The target is a PilZ domain-containing protein from Thiotrichaceae.

Target sequence: MENEYPPRPPRKELLFYLNILDEKTHEPLGHLVNLSNEGMMIIITDKLSAFQKGQVKNVSLQLPDFDEFTKKFINLQVEIRWMKPDINPTLYRIGCYFVEINSDDLPIIKQVQDVLGF

Starting minibinder sequence: SEAERKRDDFFRDFISKIRRIALESGLLPAEMEPLAEEMLEELKEQKEREVVEQAPEAEREKLRRDIEEISDNKLRVLKQHYRSEQKKVDAAAQ

Predicted structure:
């Protein structure tokens, strides 16, 4: 049976990982692995107890220091959708959907995909 | 096309490995740059044997050019990134 809605855009893997920080403290939370206009996956090394399925978190994505990016960070509100171990057992993969993105930052999410995606 | 798919597989393998090392190894960004160059050269030699030499002769030269062009472009982007990240490390140490 066909889905009535268009499929979600595929996520783009990135040429290099970007830092994900806690929005308030700016402490490193993990690394952005891939993203689409609707969500992202990150890798974390510790503090797994700080993440829970269904939780909404405010994070900052550190942008690369390239001429294409005039901001150093963008702030994202994400919902944790799933958590699973990586092949490296010291790492965990966290799948998220974007709950809130400033409308001015949507083009930047697209630009990260265009410049760094593959 | 078959050539484009083989080209994409080659590059995907390289990026997957280098990203993993950058995340897991503790190397400084300046140390990542020569490592990425070395790994890319080793992978290009491997793909010459496994992909290019196994392809129909008419496709081989195009495959070599495509691999070289993509390698040069993507290595340039990675070097720019690692150099920028090293500048941040250097600034923090002062």
């Amino acid at each position: 049976m066909e889905n009535e809605y268009p499929p979600r855009p595929p996520r783009k893997e990135l040429l290099f990982y970007l830092n994900i920080l806690d929005e308030k403290t700016h402490e490193p939370l993990g690394h952005l692995v891939n993203l689409s206009n609707e969500g992202m996956m990150i890798i974390i090394t510790d503090k797994l107890s700080a993440f829970q399925k269904g939780q909404v978190k405010n994070v900052s994505l550190q942008l690369p220091d390239f001429d294409e990016f005039t901001k150093k960070f963008i702030n994202l509100q994400v919902e944790i959708r799933w958590m699973k171990p990586d092949i490296n057992p010291t790492l965990y993969r966290i799948g998220c959907y974007f709950v809130e993105i400033n409308s001015d930052d949507l083009p930047i999410i697209k630009q990260v995909q265009d410049v760094l995606g593959f | 096309s078959e050539a484009e798919r083989k080209r994409d597989d080659f590059f995907r393998d390289f990026i997957s490995k280098i990203r993993r090392i950058a995340l897991e190894s503790g190397l400084l960004p300046a140390e990542m740059e020569p490592l990425a160059e070395e790994m890319l050269e080793e992978l290009k030699e491997q793909k010459e044997r496994e992909v290019v030499e196994q392809a129909p002769e008419a496709e081989r030269e195009k495959l070599r050019r495509d691999i070289e062009e993509i390698s040069d472009n993507k290595l340039r982007v990675l070097k720019q990134h690692y150099r920028s990240e090293q500048k941040k490390v250097d600034a923090a140490a002062q």

All structures and binding outcomes here are model predictions, and none has been measured in an assay.

## Variant 1: S16D

The swap replaces Ser16 in the binder's first helix, which has no steady contact with the target. The variant outperforms the starting design in silico and becomes the parent sequence. Asp16 sits near the like-charged target Glu13 and forms no favorable contact, so the interface does not explain the gain.

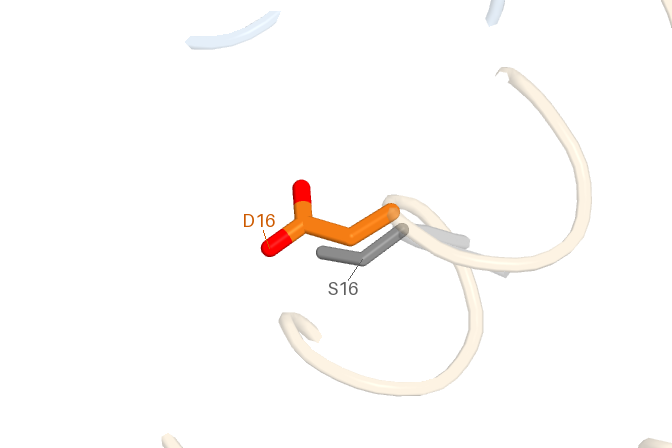
S16D has no target residue near enough to draw; close-ups show old side chains in gray, new ones in orange and target residues in blue. Here and below, any dashes link polar atoms that lie close in one sampled model; the text goes by what most predictions agree on, which may be fewer bonds.

## Variant 2: I15V/R20T

In the first helix, binder Ile15 packs against target Leu15 and Phe118, while binder Arg20 forms a salt bridge with target Asp86, near the like-charged target Arg93. The pair is predicted to weaken binding greatly. Val15 keeps both partners, but Thr20 makes no steady contact, and binder Ser84 loses its hydrogen bond to target Asp65. The missing salt bridge is a plausible cause, though neither swap is isolated.

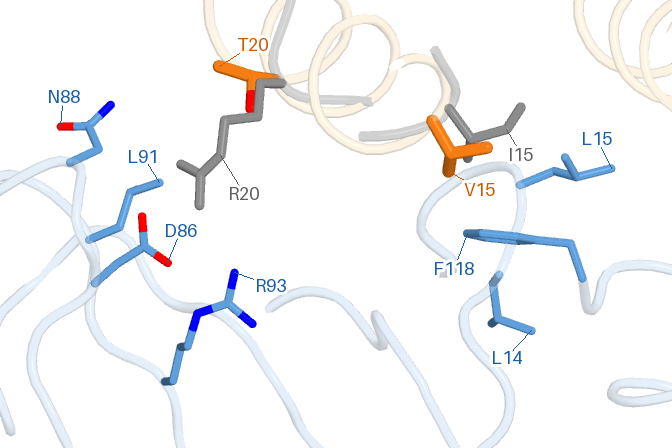
I15V/R20T with target Leu15, Asp86, Arg93 and Phe118.

## Variant 3: R19Y

Binder Arg19, also in the first helix, forms a salt bridge with target Glu13, hydrogen-bonds to the backbone of target Leu14 and Val33, and rests against target Leu15, Phe16 and Tyr17. With tyrosine here, the binder is far less likely to bind, by the model. Tyr19 touches target Tyr17, His31 and Ile43 and hydrogen-bonds to His31, while binder Asp16 gains a salt bridge with target Arg93. These additions apparently cannot replace arginine's polar network.

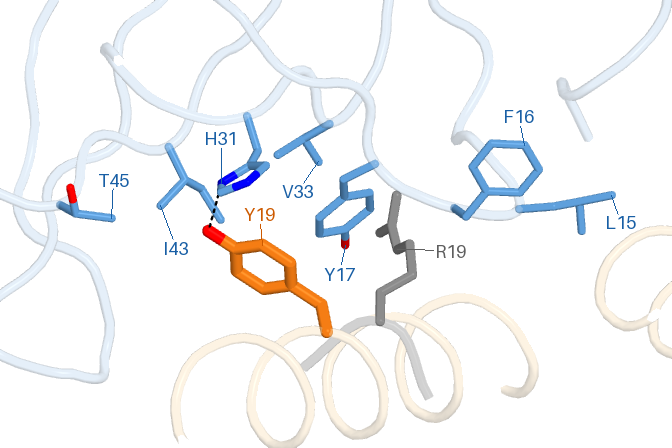
R19Y with target Tyr17, His31 and Ile43.

## Variant 4: L23E/K74I

Binder Leu23, in the first helix, lies against target Tyr17, His31 and Ile43. Binder Lys74, in the third, touches target Leu15 and hydrogen-bonds to the backbone of target Gly117. The variant is far inferior by the score. The model cannot place it reliably, so its contacts are unknown. A charge on a largely nonpolar patch could be costly, as could losing lysine's hydrogen bond.

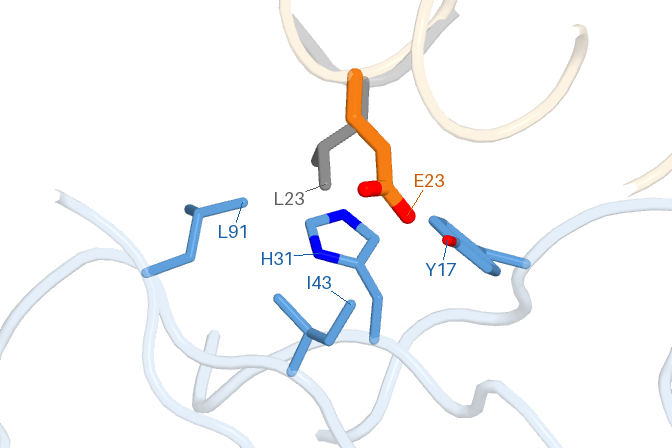
L23E, laid onto the earlier design's pose, with target Tyr17, His31 and Ile43.

## Variant 5: K47L/L78Y

Binder Lys47, in the second helix, has no lasting target contact, and binder Leu78, in the third, touches target Leu15. Together the swaps are predicted to strengthen binding, and both enter the parent sequence. Leu47 stays off the interface. Tyr78 packs against target Leu15 and Phe16 and hydrogen-bonds to the Leu15 backbone. A ring that combines packing with a polar anchor probably suits this loop, although Leu47 may contribute indirectly.

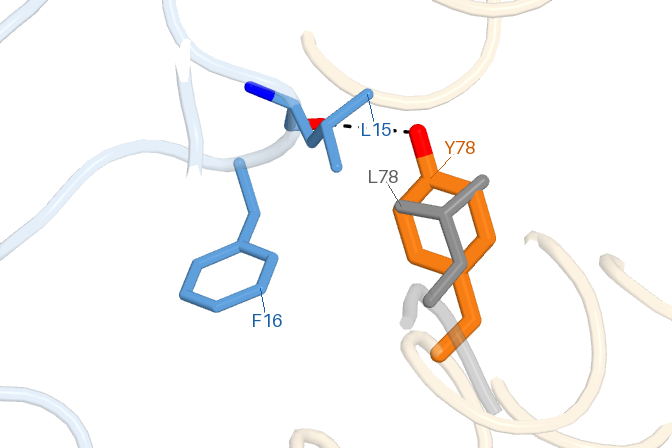
L78Y with target Leu15 and Phe16.

## Variant 6: V77D/Y78H

In the third helix, binder Val77 contacts target Leu15, Phe16 and Phe66, and binder Tyr78 holds the Leu15 backbone while touching Leu15 and Phe16. This variant underperforms the parent sequence in silico. It adopts a different pose, with Asp77 making no steady contact and His78 packing against target Phe118 and bonding to its backbone. The hydrophobic patch likely accommodates a carboxylate poorly, but the two effects cannot be separated.

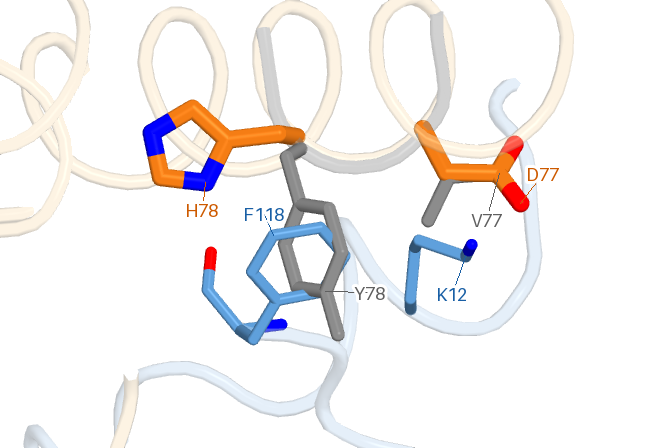
V77D/Y78H, with the old binder laid onto the new pose, beside target Lys12 and Phe118.

## Variant 7: R20T/Y78M

These swaps replace binder Arg20, the partner of target Asp86, and binder Tyr78, which engages target Leu15 and Phe16. The combination is predicted to be very harmful. Neither Thr20 nor Met78 keeps a steady contact. Threonine is short and uncharged and methionine lacks a hydroxyl, so the decline plausibly reflects losing polar anchors on both contacting helices.

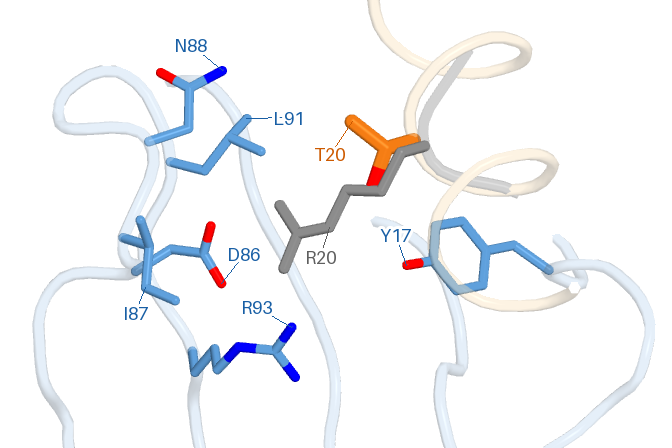
R20T with target Asp86, Asn88 and Arg93.

## Variant 8: I15M/S84D

Binder Ile15 sits against target Leu15 and Phe118, and binder Ser84, in the third helix, hydrogen-bonds to target Asp65. By the model, the variant is less likely to bind. Met15 retains the same partners, whereas Asp84 presses against Asp65 without the hydrogen bond. Repulsion between the carboxylates is a reasonable explanation, though methionine may also fit less well.

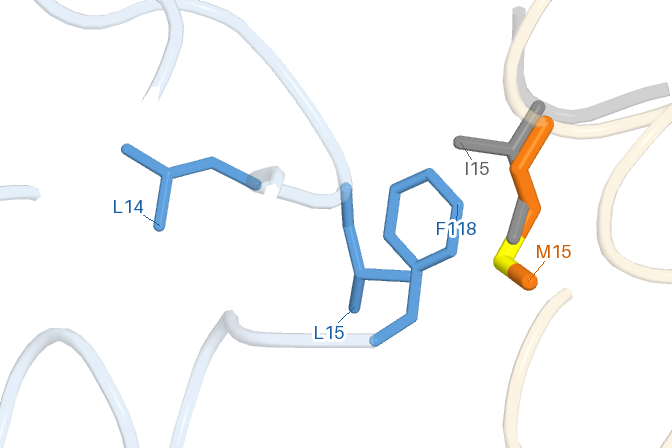
I15M with target Leu14, Leu15 and Phe118.

## Variant 9: R19W/E24L

Binder Arg19 bonds to target Glu13 and the Leu14 backbone and touches target Leu15, Phe16, Tyr17 and Phe118. Binder Glu24, in the same helix, hydrogen-bonds to target Asn88 near the like-charged target Asp86. The pair is predicted to be roughly harmless, and the parent sequence is retained. Trp19 packs against target Val33 and Ile43, and Leu24 against target Leu91. New hydrophobic contacts from either residue may offset the lost polar bonds.

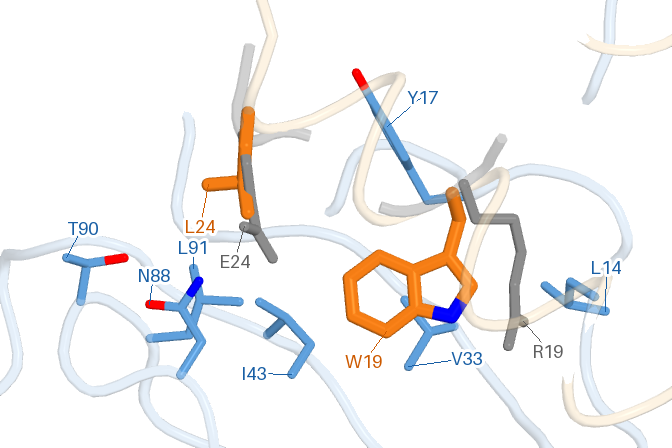
R19W/E24L with target Val33, Ile43, Asn88 and Leu91.

## Variant 10: I15M/R19K

Here the swaps affect binder Ile15, which touches target Leu15 and Phe118, and binder Arg19, which bonds to target Glu13 and Leu14 and packs along the adjoining loop. The variant underperforms by a wide margin in silico. Met15 keeps its partners, and Lys19 preserves arginine's contacts except that with Phe118. So small a change does not explain the large drop. Lysine may reproduce arginine's geometry poorly, or Met15 may carry a cost.

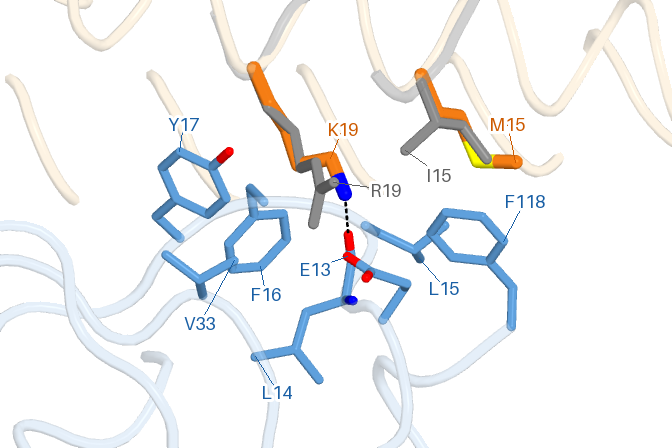
R19K/I15M with target Glu13, Leu14, Leu15 and Phe118.

## Variant 11: R19F

This single swap replaces binder Arg19, with its salt bridge to target Glu13 and hydrogen bond to the target Leu14 backbone. Predicted binding weakens sharply. Phe19 touches target Phe16, Tyr17 and Val33 but forms neither polar bond, and binder Tyr78 loses its hydrogen bond to target Leu15. As with tyrosine, the ring alone appears insufficient. Tryptophan may have fared differently through its larger surface or its pairing with E24L.

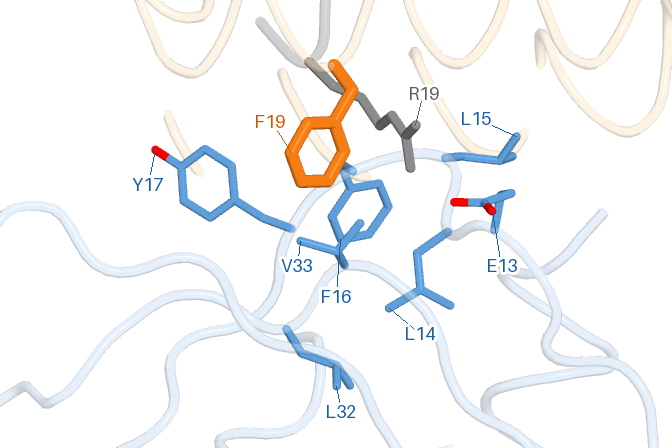
R19F with target Glu13, Phe16, Tyr17 and Val33.

## Variant 12: R20M/H81R

Binder Arg20 pairs with target Asp86, while binder His81, in the third helix, rests against target Phe16 and Phe66. The variant is much less likely to bind, by the model. No dependable pose emerges from which to read contacts. Methionine cannot form the salt bridge, and arginine may fit the aromatic pair less well than histidine, so either swap could be responsible.

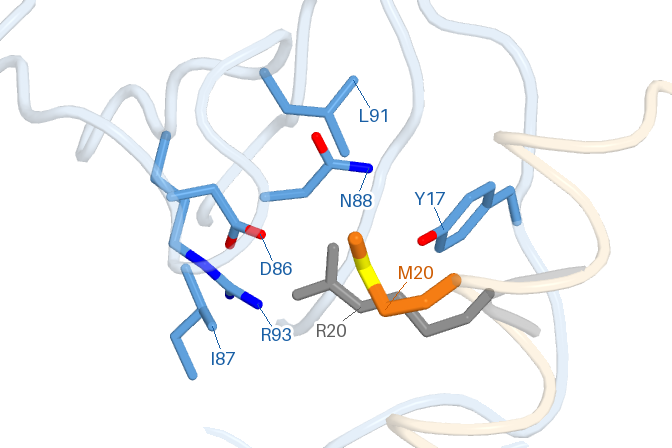
R20M with target Asp86, Asn88 and Arg93.

## Variant 13: E24A/E85L

Binder Glu24 hydrogen-bonds to target Asn88 and lies near target Asp86, and binder Glu85, in the third helix, has no steady partner on the target. The result is inferior by the score. Neither Ala24 nor Leu85 engages the target. Alanine gives up the hydrogen bond and offers little surface in return, which may account for the decline, although Leu85 could act indirectly.

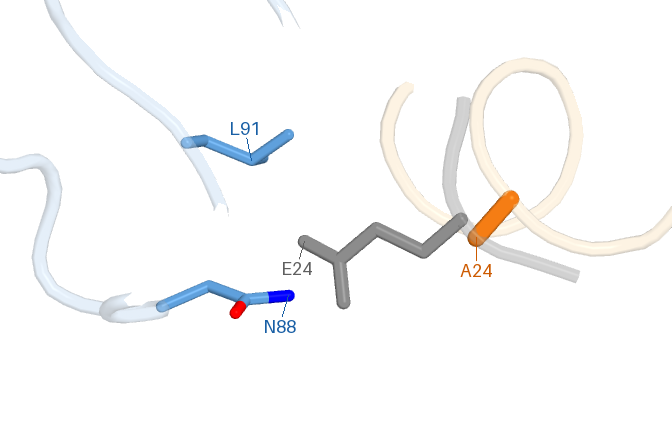
E24A with target Asn88 and Leu91.

## Variant 14: E24L/E68K

These swaps replace binder Glu24, bonded to target Asn88 and close to target Asp86, and binder Glu68, a third-helix residue without a steady target contact. The pair is predicted to be helpful and joins the parent sequence. Leu24 only grazes Asn88, Lys68 stays off the interface, and binder Ser84 loses its bond to target Asp65. These contacts do not explain the gain. Relieving repulsion from Asp86 may help, but alanine removed that charge too, so leucine's bulk or Lys68 may matter.

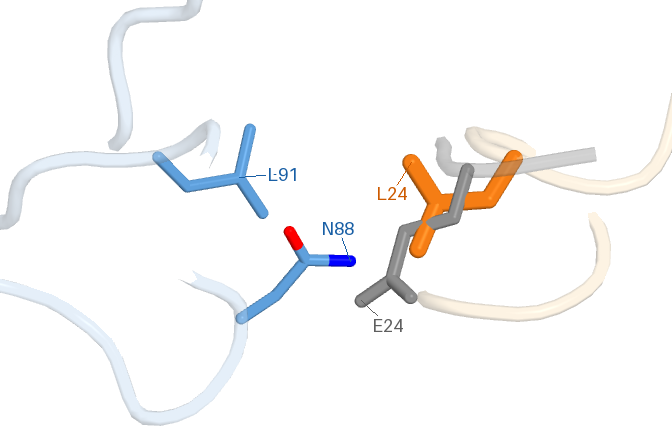
E24L with target Asn88 and Leu91.

## Variant 15: V77Q/H81N

Binder Val77 packs against target Leu15 and Phe66, and binder His81 against target Phe16 and Phe66. Introducing the two amides is predicted to weaken binding substantially. Gln77 keeps Leu15 and bonds to the backbone of target Val115 but leaves Phe66, while Asn81 retains both partners. Binder Asp8, Phe11 and Lys74 all lose contact with target Phe118. Polar groups probably suit this hydrophobic surface poorly and may shift the wider interface.

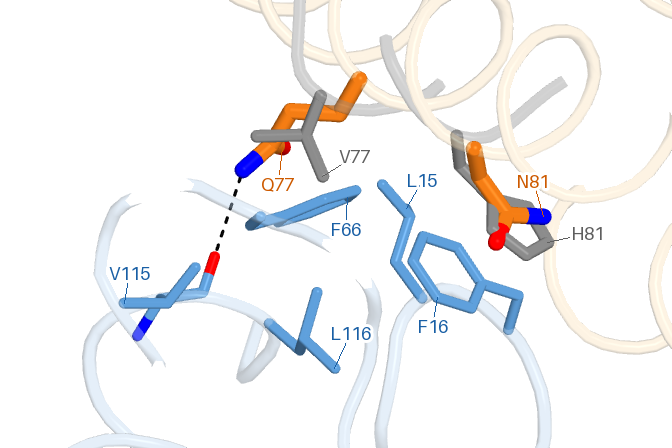
V77Q/H81N with target Leu15, Phe16, Phe66 and Val115.

## Variant 16: D8F/L23D

In the first helix, binder Asp8 touches target Phe118, and binder Leu23 lies against target Tyr17 and His31. In silico, this variant severely underperforms the parent sequence. Phe8 still contacts Phe118, but Asp23 has no steady partner. Together with the earlier glutamate result, this suggests that position 23 needs nonpolar packing, although both acids came with a second swap.

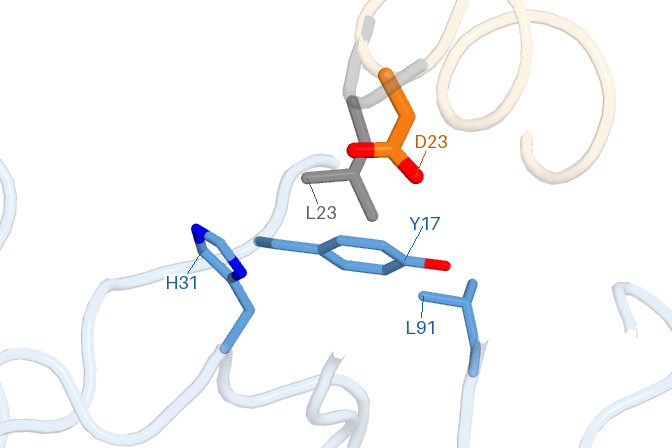
L23D with target Tyr17, His31 and Leu91.

## Variant 17: I18Y/K88D

Binder Ile18, in the first helix, only brushes target Leu15, and binder Lys88, in the third, has a similarly faint contact with target Asp65. The variant is about equal by the score, and the parent sequence stays unchanged. Tyr18 remains marginal and Asp88 makes no steady contact. Both positions seem peripheral enough to tolerate these changes in size and charge.

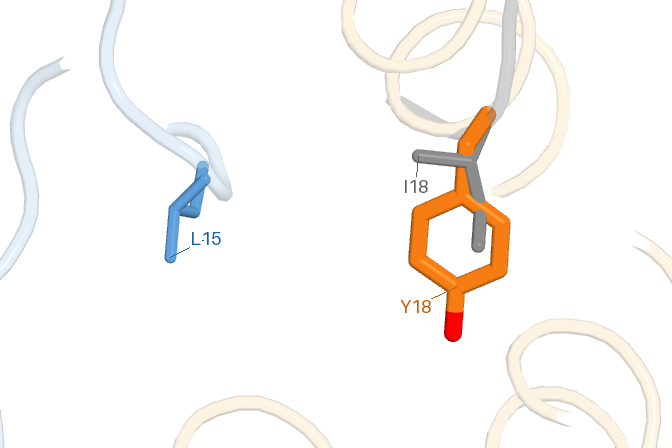
I18Y with target Leu15.

## Variant 18: R20K/Q80W

Binder Arg20 forms its salt bridge with target Asp86, and binder Gln80, in the third helix, touches target Phe66. The swaps are predicted to be strongly harmful. Lys20 keeps the bridge and adds target Leu91, while Trp80 keeps Phe66 and bonds to the backbone of target Asp65. However, binder Asp8, Phe11 and Lys74 lose target Phe118. Either swap may displace the binder enough to outweigh the local gains.

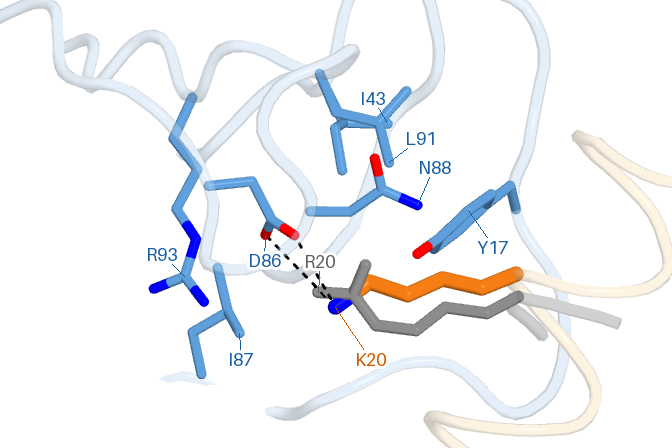
R20K with target Asp86, Leu91 and Arg93.

## Final design and target preferences

The best design carries S16D/E24L/K47L/E68K/L78Y. It is far superior to the starting design by the score, and its interface is predicted with confidence.

Final sequence: SEAERKRDDFFRDFIDKIRRIALLSGLLPAEMEPLAEEMLEELKEQLEREVVEQAPEAEREKLRRDIKEISDNKLRVYKQHYRSEQKKVDAAAQ

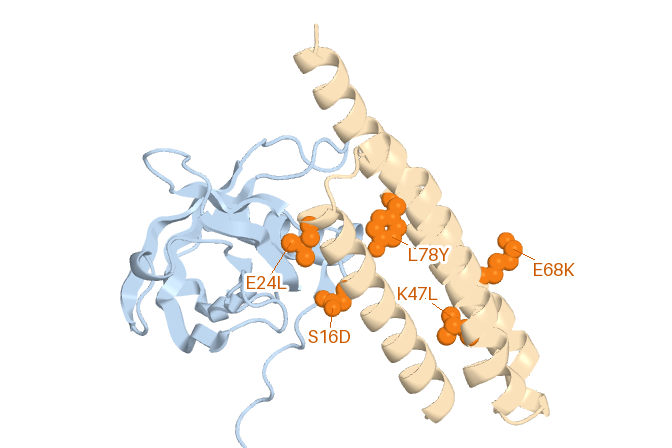
The final complex, with the target in pale blue, the binder in pale orange and side chains that differ from the start as orange spheres.

On the binder's first helix, the predictions favor arginine at position 19, reaching target Glu13 and the backbone of target Leu14 and Val33, and at position 20, pairing with target Asp86. Every variant lacking Arg20 falls far behind, though each carries another swap. At position 19, only tryptophan paired with E24L holds level. Leucine is favored at 23, against target Tyr17 and His31, and isoleucine at 15, against target Leu15 and Phe118. Binder Asp8, Phe11, Arg12 and Lys74 also surround Phe118, and losing several of these contacts accompanies large predicted declines.

On the third helix, the predictions favor covering target Leu15, Phe16 and Phe66 with a small hydrophobic residue at 77, a ring at 81 and a tyrosine at 78 that also bonds to the Leu15 backbone. Binder Gln80 borders this patch. Asp16, Leu24, Leu47 and Lys68 belong to the favored binder, but their contacts offer no clear reason.

The predictions argue against acids at binder positions 23, 77 and 84, and against amides at 77 and 81 together, although this evidence comes from paired swaps. They also give no support for treating lysine as a substitute for either interface arginine at 19 or 20, even when the salt bridge survives.